# Reshaping a minibinder against a GFA family protein

The target was a GFA family protein from Gammaproteobacteria.

Target sequence: MKGKCLCQRVTIEVADNSNFDACHCNKCRRWGSGPFLSIDCGSDVTINGNEHISRYQSSKFAERGFCSYCGTHLFYYFIAAEEYFLSLGIIEADIDFNFNCQIFFDKKPDYYQFADSTQVLTEQEVYESFDLVDNIHNIDDL

Starting binder: MSERNERLKEYYREAMESLSPSERKRFRRIFLIFAQLYDEYEDEEELLDRLRERAEKSDNARLVKAAAELFKKMLEEEQ

Computed backbone of the complex, before any changes:
Amino acid sequence: MKGKCLCQRVTIEVADNSNFDACHCNKCRRWGSGPFLSIDCGSDVTINGNEHISRYQSSKFAERGFCSYCGTHLFYYFIAAEEYFLSLGIIEADIDFNFNCQIFFDKKPDYYQFADSTQVLTEQEVYESFDLVDNIHNIDDL
Amino acid sequence: MSERNERLKEYYREAMESLSPSERKRFRRIFLIFAQLYDEYEDEEELLDRLRERAEKSDNARLVKAAAELFKKMLEEEQ
């Protein structure tokens, strides 16, 4: 599947993945004025127009990428692992996306709600998910 | 800045090379969880202590301990 910024100077190609999550953490909401809806795309990402990407290092371990011309938010990037979480909103694909999970749900303000029924994880439950790492994603191993 | 990022990538690669192929996928997930939790914590020592305590109770204890040591090494890296 392929993603594009508003001005189309940046295009990003990734393997198909229908699962997206919402992150309600403070940094995500400050960056985009709402939760960050993203798809875990790993490292196998092809970027065209990389010269038009600005990268802001938002923590010791992560960058947030956006188009330098039109400002479209593109991804969250884990530096050490070279792994991308693409913004759902840039993706152009004719697939049925699945709203999989809401993380940092205890950080979500009261002024919005998603109508969808999803699994939700508090900060502590994200911490505790280490034991579920193999069980949760065994289907993805097929 | 660029120099620090290249060292972080090197440390990550070195940690991954010490693991079997099947362990690498699990380690990646554990490490991503550490990075997500770090964005919400301001106290690095408290986070590391919680991660070590969790490692003693985990079915993935070896991998969680390895991820915690890598994470500590990266936090000590300054530029």
């Amino acid at each position: 599947m392929k993603g594009k910024c508003l001005c189309q100077r940046v295009t990003i190609e990734v393997a198909d993945n229908s699962n997206f999550d919402a992150c309600h953490c403070n940094k995500c909401r400050r960056w985009g004025s709402g939760p960050f809806l993203s798809i875990d795309c790993g490292s196998d990402v092809t970027i065209n127009g990389n010269e038009h990407i600005s990268r802001y290092q938002s923590s010791k371990f992560a960058e947030r990428g956006f188009c330098s011309y039109c400002g479209t938010h593109l991804f969250y990037y884990f530096i050490a692992a070279e792994e991308y979480f693409l913004s759902l909103g840039i993706i152009e694909a004719d697939i049925d996306f699945n709203f999989n999970c809401q993380i940092f749900f205890d950080k979500k303000p009261d002024y919005y709600q998603f109508a969808d029924s999803t699994q939700v994880l508090t900060e502590q439950e994200v911490y505790e998910s280490f034991d579920l790492v193999d069980n949760i994603h065994n289907i993805d191993d097929l | 800045m660029s120099e620090r990022n290249e060292r972080l990538k090197e440390y990550y690669r070195e940690a991954m090379e010490s693991l079997s192929p099947s362990e690498r996928k699990r380690f990646r997930r554990i490490f991503l969880i550490f990075a997500q939790l770090y964005d919400e914590y301001e106290d690095e020592e408290e986070l590391l202590d919680r991660l070590r305590e969790r490692a003693e109770k985990s079915d993935n204890a070896r991998l969680v301990k390895a991820a915690a040591e890598l994470f500590k090494k990266m936090l000590e890296e300054e530029q």

Nothing here was measured in a lab: every structure was computed, and every effect was judged from the predicted interface.

## Lys25 to Val and Phe71 to Leu

We began with two changes to the binder. Lys25, in helix 2, only grazed the target's Asp140, while Phe71, in helix 4, rested against the target's Phe61.

The pair was predicted to be harmless, and the parent sequence, our best design so far, stayed in place. Val25 found no lasting partner, and Leu71 still met Phe61, suggesting that this contact did not require a ring on the binder's side.

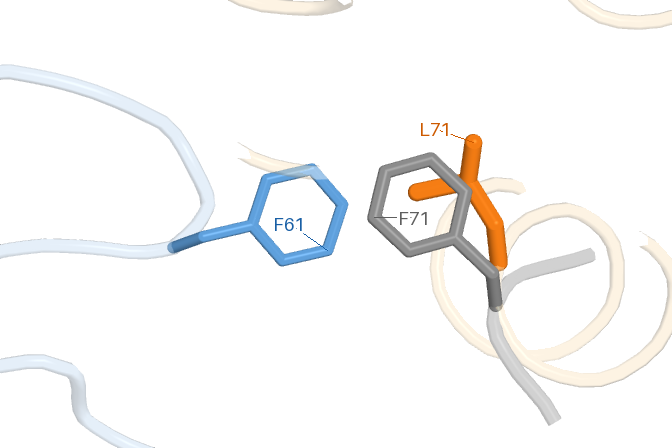
Phe71 to Leu beside Phe61, with the old side chain gray, the new one orange and target residues blue. Here and below, any dashes link polar atoms that lie close in one sampled model; the text follows the consensus of the predictions, so the two can differ.

## Leu8 to Phe

Leu8, in helix 1, just brushed the target's Lys60 and Ala80. With phenylalanine there, the modelled interface held level, so we kept the parent sequence. The larger side chain reached the target's Phe61, but the added contact brought no evident gain.

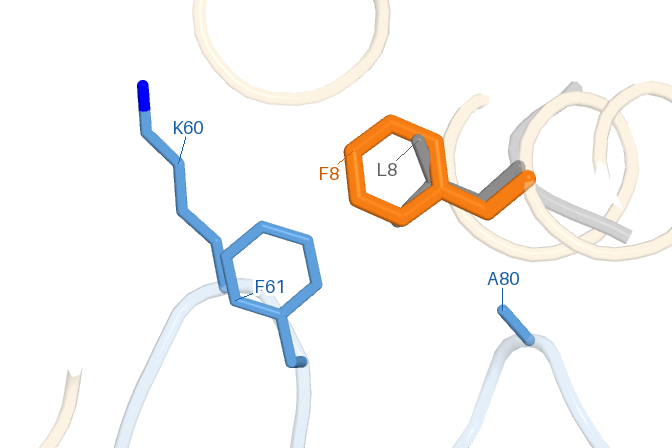
Leu8 to Phe, with target Lys60, Phe61 and Ala80.

## Leu37 to Ala

What about trimming a side chain? Leu37, in helix 2, lay against the target's Val126 and Tyr127.

Alanine was predicted to be harmless, though it was not carried forward. It kept Tyr127 and let go of Val126, while the binder's Ile33 picked up Tyr127, perhaps making up for the missing bulk.

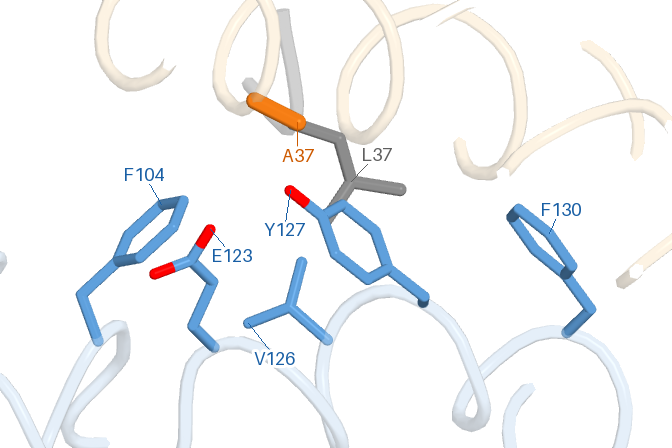
Leu37 to Ala, with target Phe104, Glu123, Val126, Tyr127 and Phe130.

## Lys9 to Leu and Ile30 to Thr

Lys9, in helix 1, leaned on the target's Ala80 and Glu82. Ile30, in helix 2, sat at the fringe of the target's Phe130 and Val133.

Together these changes were predicted to diminish binding sharply, and we dropped them. The binder could no longer be placed on the target with confidence, leaving no reliable contacts to read. Threonine is more polar than isoleucine and less at home in a helix, which might have mattered, but neither change was tested alone.

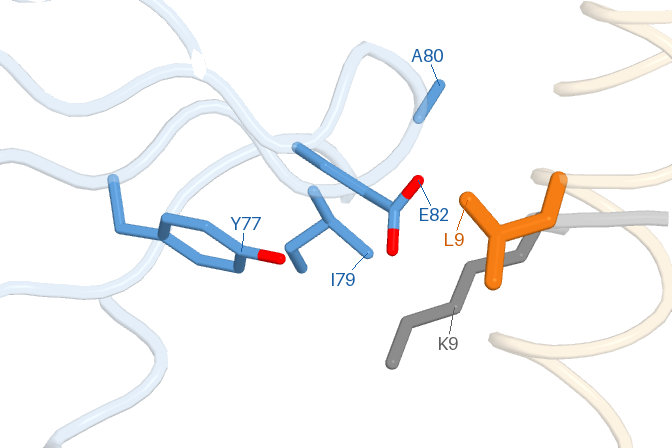
Lys9 to Leu, with target Tyr77, Ile79, Ala80 and Glu82.

## Lys25 to Arg and Arg54 to Val

Lys25 had only its glancing contact with the target's Asp140. Arg54, in helix 3, was busier: it lay along the target's Tyr127 and Phe130, hydrogen-bonded to the Glu128 backbone and formed a salt bridge with Asp131.

Predicted binding hardly moved, and the parent sequence stood. Arg25 had no stable partner. Val54 gave up both polar links but retained both aromatic neighbours, suggesting that those links were dispensable.

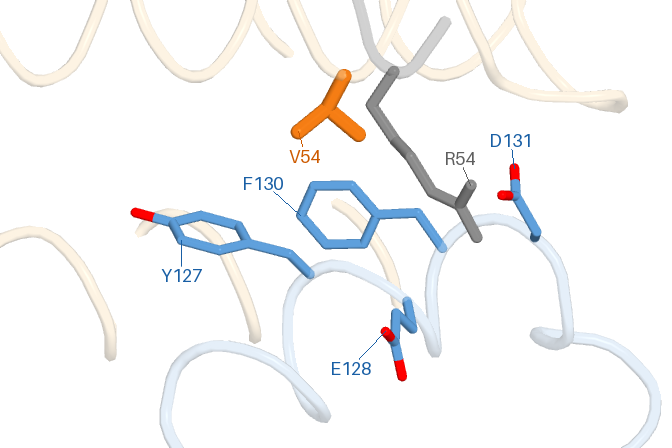
Arg54 to Val, with target Tyr127, Glu128, Phe130 and Asp131.

## Asn60 to Lys

The binder's Asn60, in a loop, skirted the target's Phe130, Val133 and Asp134. Lysine was predicted to be harmless and was not retained. It made only faint contact with Asp134, so the opposite charges apparently never settled into a useful salt bridge.

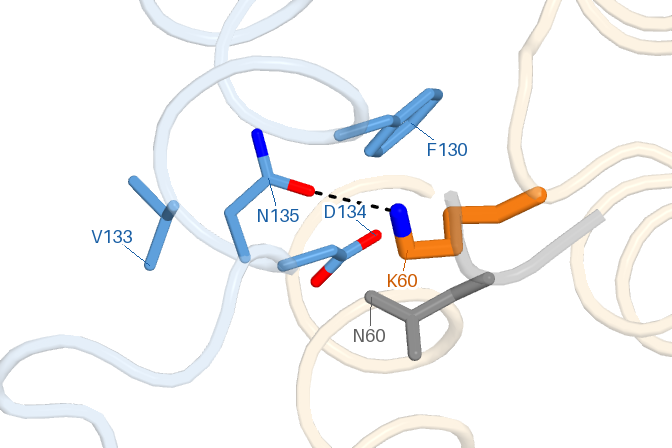
Asn60 to Lys, with target Phe130, Val133, Asp134 and Asn135.

## Asn5 to Gln and Gln36 to Met

Asn5, in helix 1, touched the target's Ile79, and Gln36, in helix 2, touched its Phe104.

The modelled interface neither improved nor deteriorated, leaving the parent sequence in place. Both contacts survived, and the longer Gln5 added hydrogen bonds to the target's Gln57 and Glu63. Such bonds may earn little when water could satisfy the same groups.

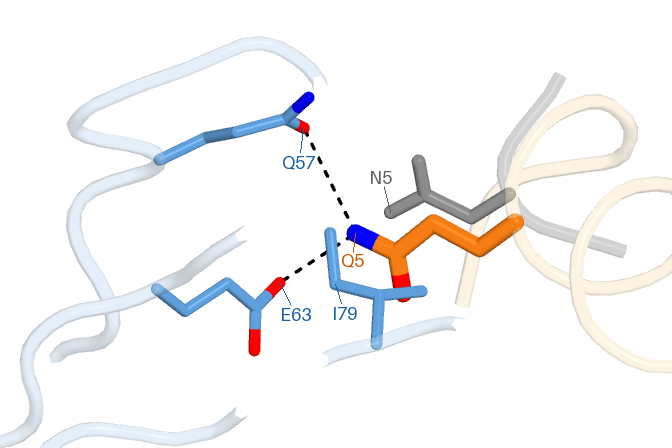
Asn5 to Gln, with target Gln57, Glu63 and Ile79.

## Tyr12 to Asn

Tyr12, in helix 1, covered the target's Ala80 and Ala81.

This change was predicted to be harmful, and we set it aside. Asn12 reached only Ala80, and the binder's Arg28 lost its salt bridge to the target's Asp40. Alanines offer small nonpolar surfaces, and a broad ring probably covered them better than a short, polar amide could.

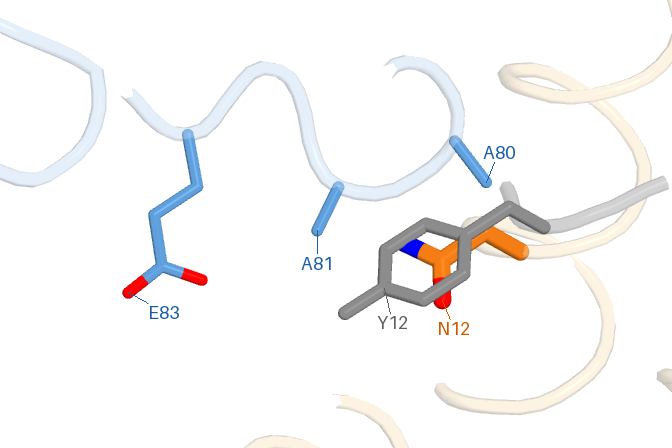
Tyr12 to Asn, with target Ala80, Ala81 and Glu83.

## Arg28 to Asn and Phe71 to Arg

Arg28, in helix 2, formed salt bridges with the target's Asp40 and Glu83. Phe71, you will recall, rested against the target's Phe61.

The modelled interface deteriorated, and the variant was discarded. Asn28 managed only a hydrogen bond to Glu83, and Arg71 had no consistent partner, although the binder's Leu8 and Phe31 now touched Phe61. Removing a positive charge from an acidic patch could have hurt, as could placing one at a nonpolar contact; this variant could not separate the two.

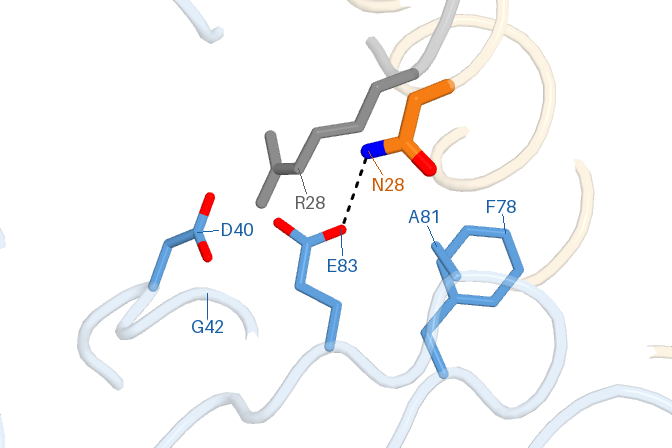
Arg28 to Asn, with target Asp40, Gly42, Phe78, Ala81 and Glu83.

## Arg54 to His

We returned to Arg54, with its two aromatic neighbours and its polar links to the target's Glu128 and Asp131.

Histidine was predicted to be harmless, and arginine stayed. Like valine, His54 kept the target's Tyr127 and Phe130 without the polar links. With no second change involved, this was cleaner evidence that the salt bridge was optional.

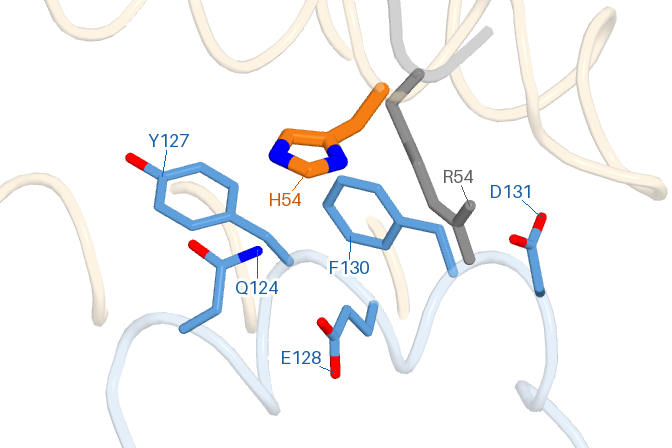
Arg54 to His, with target Gln124, Tyr127, Glu128, Phe130 and Asp131.

## Arg29 to Val and Glu44 to Gln

Arg29, in helix 2, lay against the target's Val133, and Glu44, in helix 3, formed a salt bridge with its Lys60.

Binding was predicted to stay about the same, so neither change was kept. Val29 preserved the nonpolar contact, while uncharged Gln44 only skimmed Lys60. Here, it seemed, was another salt bridge the binder could spare.

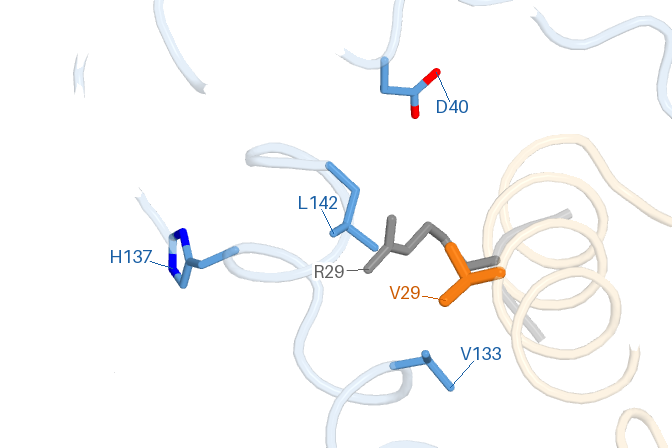
Arg29 to Val, with target Asp40, Val133, His137 and Leu142.

## Arg54 to Phe

Next, a purely nonpolar ring replaced Arg54, which had spanned the target's Tyr127, Glu128, Phe130 and Asp131.

The modelled interface was essentially as good as before, and the parent sequence remained. Phe54 lay against Tyr127 and Glu128 but left Phe130. Every residue tried here touched Tyr127, suggesting that this surface accepted quite different shapes.

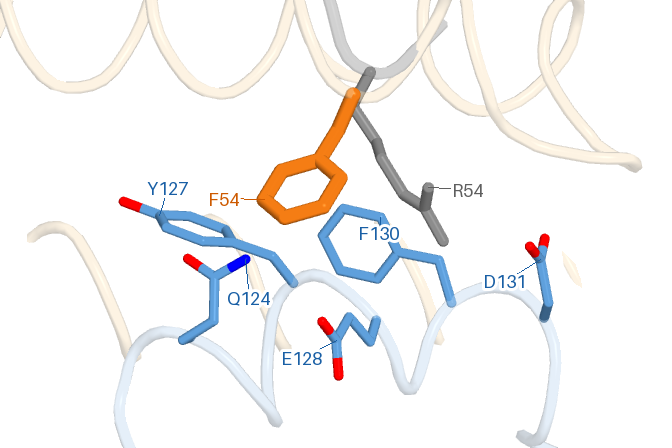
Arg54 to Phe, with target Gln124, Tyr127, Glu128, Phe130 and Asp131.

## Lys9 to Ile

This variant changed only Lys9, the helix 1 residue leaning on the target's Ala80 and Glu82.

Isoleucine was predicted to boost binding, and the variant became the parent sequence. Ile9 had the same partners, so the contacts alone did not explain the gain. A compact nonpolar side chain may have fitted more snugly beside Ala80. That cast some suspicion on Thr30 in the earlier pair, although leucine differs from isoleucine in shape and could not be cleared.

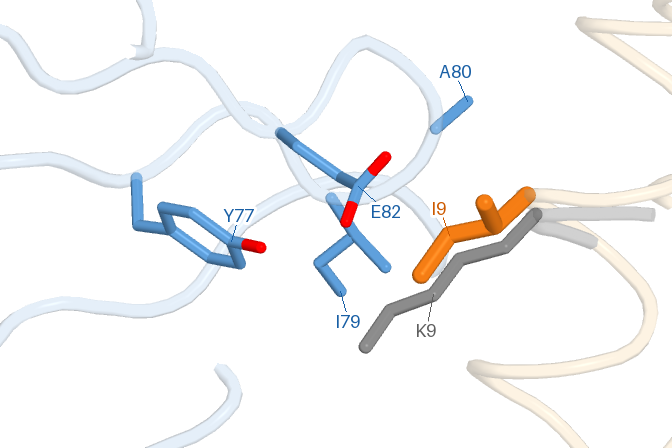
Lys9 to Ile, with target Tyr77, Ile79, Ala80 and Glu82.

## Arg26 to Met and Asn60 to Gln

In the new parent sequence, Arg26 of helix 2 brushed the target's Val133, and the loop residue Asn60 hydrogen-bonded to the backbone of its Phe130.

The pair was predicted to be harmless and went no further. Met26 settled against Val133, while Gln60 lost the hydrogen bond. Either the effects cancelled or neither contact mattered much.

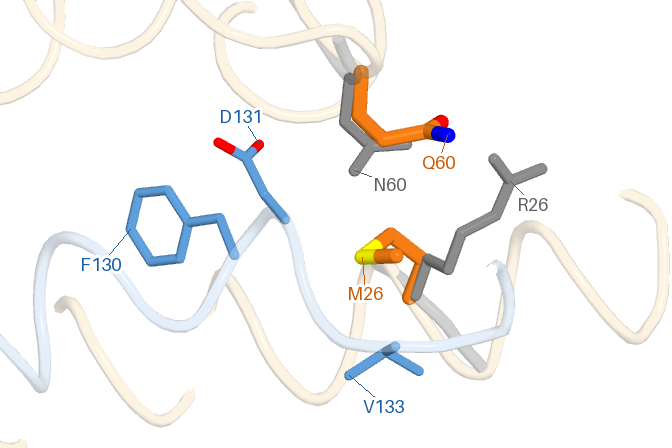
Arg26 to Met and Asn60 to Gln, with target Phe130, Asp131 and Val133.

## Gln36 to Met and Glu40 to His

Both positions lay in helix 2 and touched the target's Phe104, with Glu40 also reaching its Cys25.

Predicted binding was little changed, and we stayed with the parent sequence. Met36 made only light contacts, while His40 kept Phe104 and traded Cys25 for the target's Glu123. The binder's Tyr41 lost a hydrogen bond to Glu123, so gains and losses may have balanced.

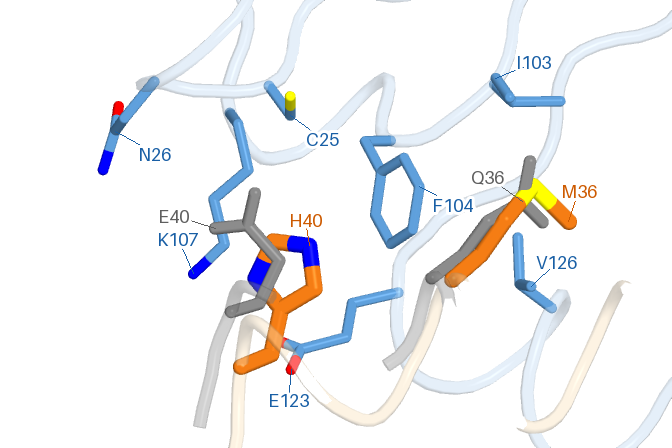
Glu40 to His and Gln36 to Met, with target Cys25, Asn26, Ile103, Phe104, Lys107, Glu123 and Val126.

## Glu40 to Gln and Phe71 to Met

Again we started from Glu40 beside the target's Cys25 and Phe104, and Phe71 against its Phe61.

The modelled interface improved, and both changes entered the parent sequence. Gln40 touched Phe104 and Glu123, while Met71 maintained the Phe61 contact. Removing a negative charge near Glu123 might have helped, though histidine had done likewise without a net gain. Flexible methionine might also have fitted Phe61 better. Neither change could be credited alone.

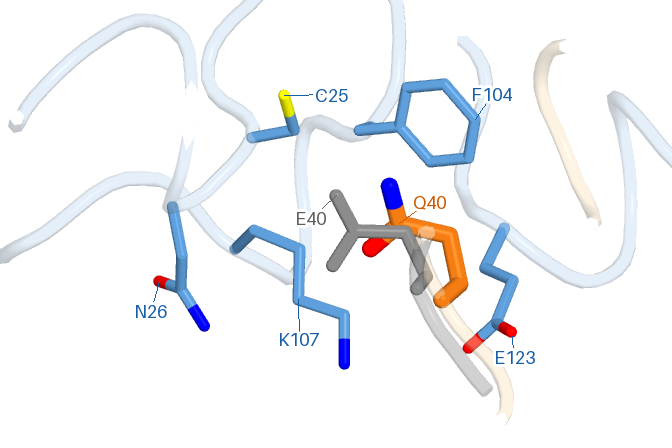
Glu40 to Gln, with target Cys25, Asn26, Phe104, Lys107 and Glu123.

## Ile33 to Lys and Phe34 to Met

These neighbours in helix 2 both touched the target's Phe130, and Ile33 also touched its Val126.

The pair was predicted to be helpful and was carried forward. Lys33 lay against the target's Ile103 and Val126, presumably using the nonpolar stem of its side chain. Met34 retained Phe130, which the binder's Ile30 now also contacted. The binder's Arg29 gained a hydrogen bond to the target's Leu132 backbone, while Arg26 lost a salt bridge to the target's Asp134. The benefit may have come from this broader repacking, with each change's share unknown.

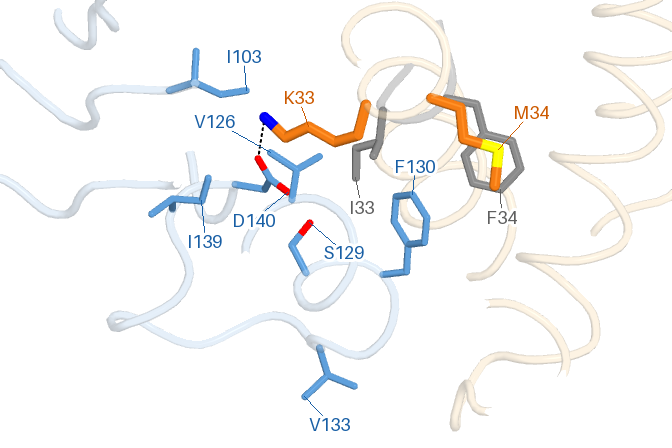
Ile33 to Lys and Phe34 to Met, with target Ile103, Val126, Ser129, Phe130, Val133, Ile139 and Asp140.

## Gln36 to Phe and Leu37 to Pro

Within helix 2, Gln36 touched the target's Phe104, and Leu37 now nestled among its Phe104, Glu123, Val126 and Tyr127.

The modelled interface deteriorated badly, and the parent sequence was retained. Phe36 reached the target's Tyr76, Ile103 and Phe104, but Pro37 kept only Tyr127, and other contacts along the helix fell away. Alanine had been tolerated at position 37, so lost bulk seemed an incomplete explanation. Proline cannot donate a backbone hydrogen bond and may have distorted the helix, though crowding by Phe36 remained possible.

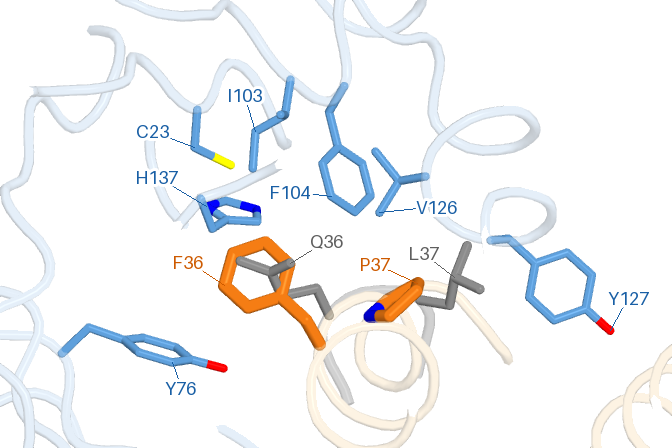
Leu37 to Pro and Gln36 to Phe, with target Cys23, Tyr76, Ile103, Phe104, Val126, Tyr127 and His137.

## The resulting design and what the target wants

The best design combined Lys9 to Ile, Ile33 to Lys, Phe34 to Met, Glu40 to Gln and Phe71 to Met. Its interface was confidently modelled, and its predicted binding was far better than at the start.

Final binder: MSERNERLIEYYREAMESLSPSERKRFRRIFLKMAQLYDQYEDEEELLDRLRERAEKSDNARLVKAAAELMKKMLEEEQ

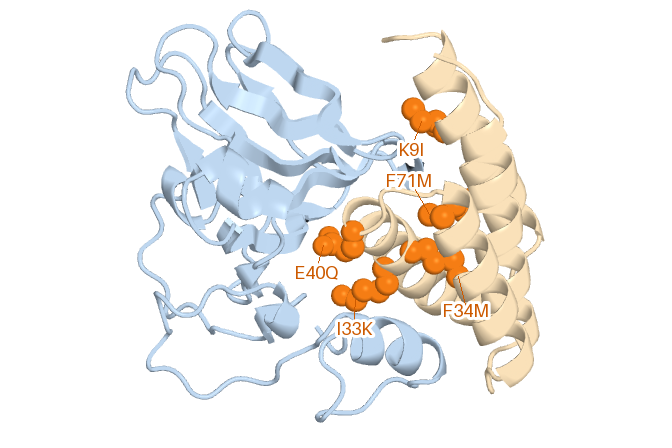
The whole final complex, with the target pale blue, the binder pale orange and the side chains that differ from the start as orange spheres.

The predictions favored a binder that covered the target's nonpolar surfaces. In helix 1, that meant isoleucine at position 9 and the broad ring of Tyr12 over the target's Ala80 and Ala81. In helix 4, it meant a nonpolar side chain at position 71 against the target's Phe61.

Helix 2 carried much of the interface. Ile30 and Met34 met the target's Phe130, Lys33 stretched along its Ile103 and Val126, and Leu37 and neutral Gln40 met its Phe104. Arg28 faced the target's Asp40 and Glu83 and seemed worth keeping. Leu32, against the target's Phe78 and Phe85, and Asp39, paired with its Lys27, also contributed contacts but were never varied.

Binder positions 25, 44, 54 and 60 looked permissive, and extra contacts did not reliably help. The predictions argued against a small polar residue at position 12 and, less directly because they came in pairs, against Leu9 with Thr30, Asn28 with Arg71, and Phe36 with a proline at 37 in the main binding helix.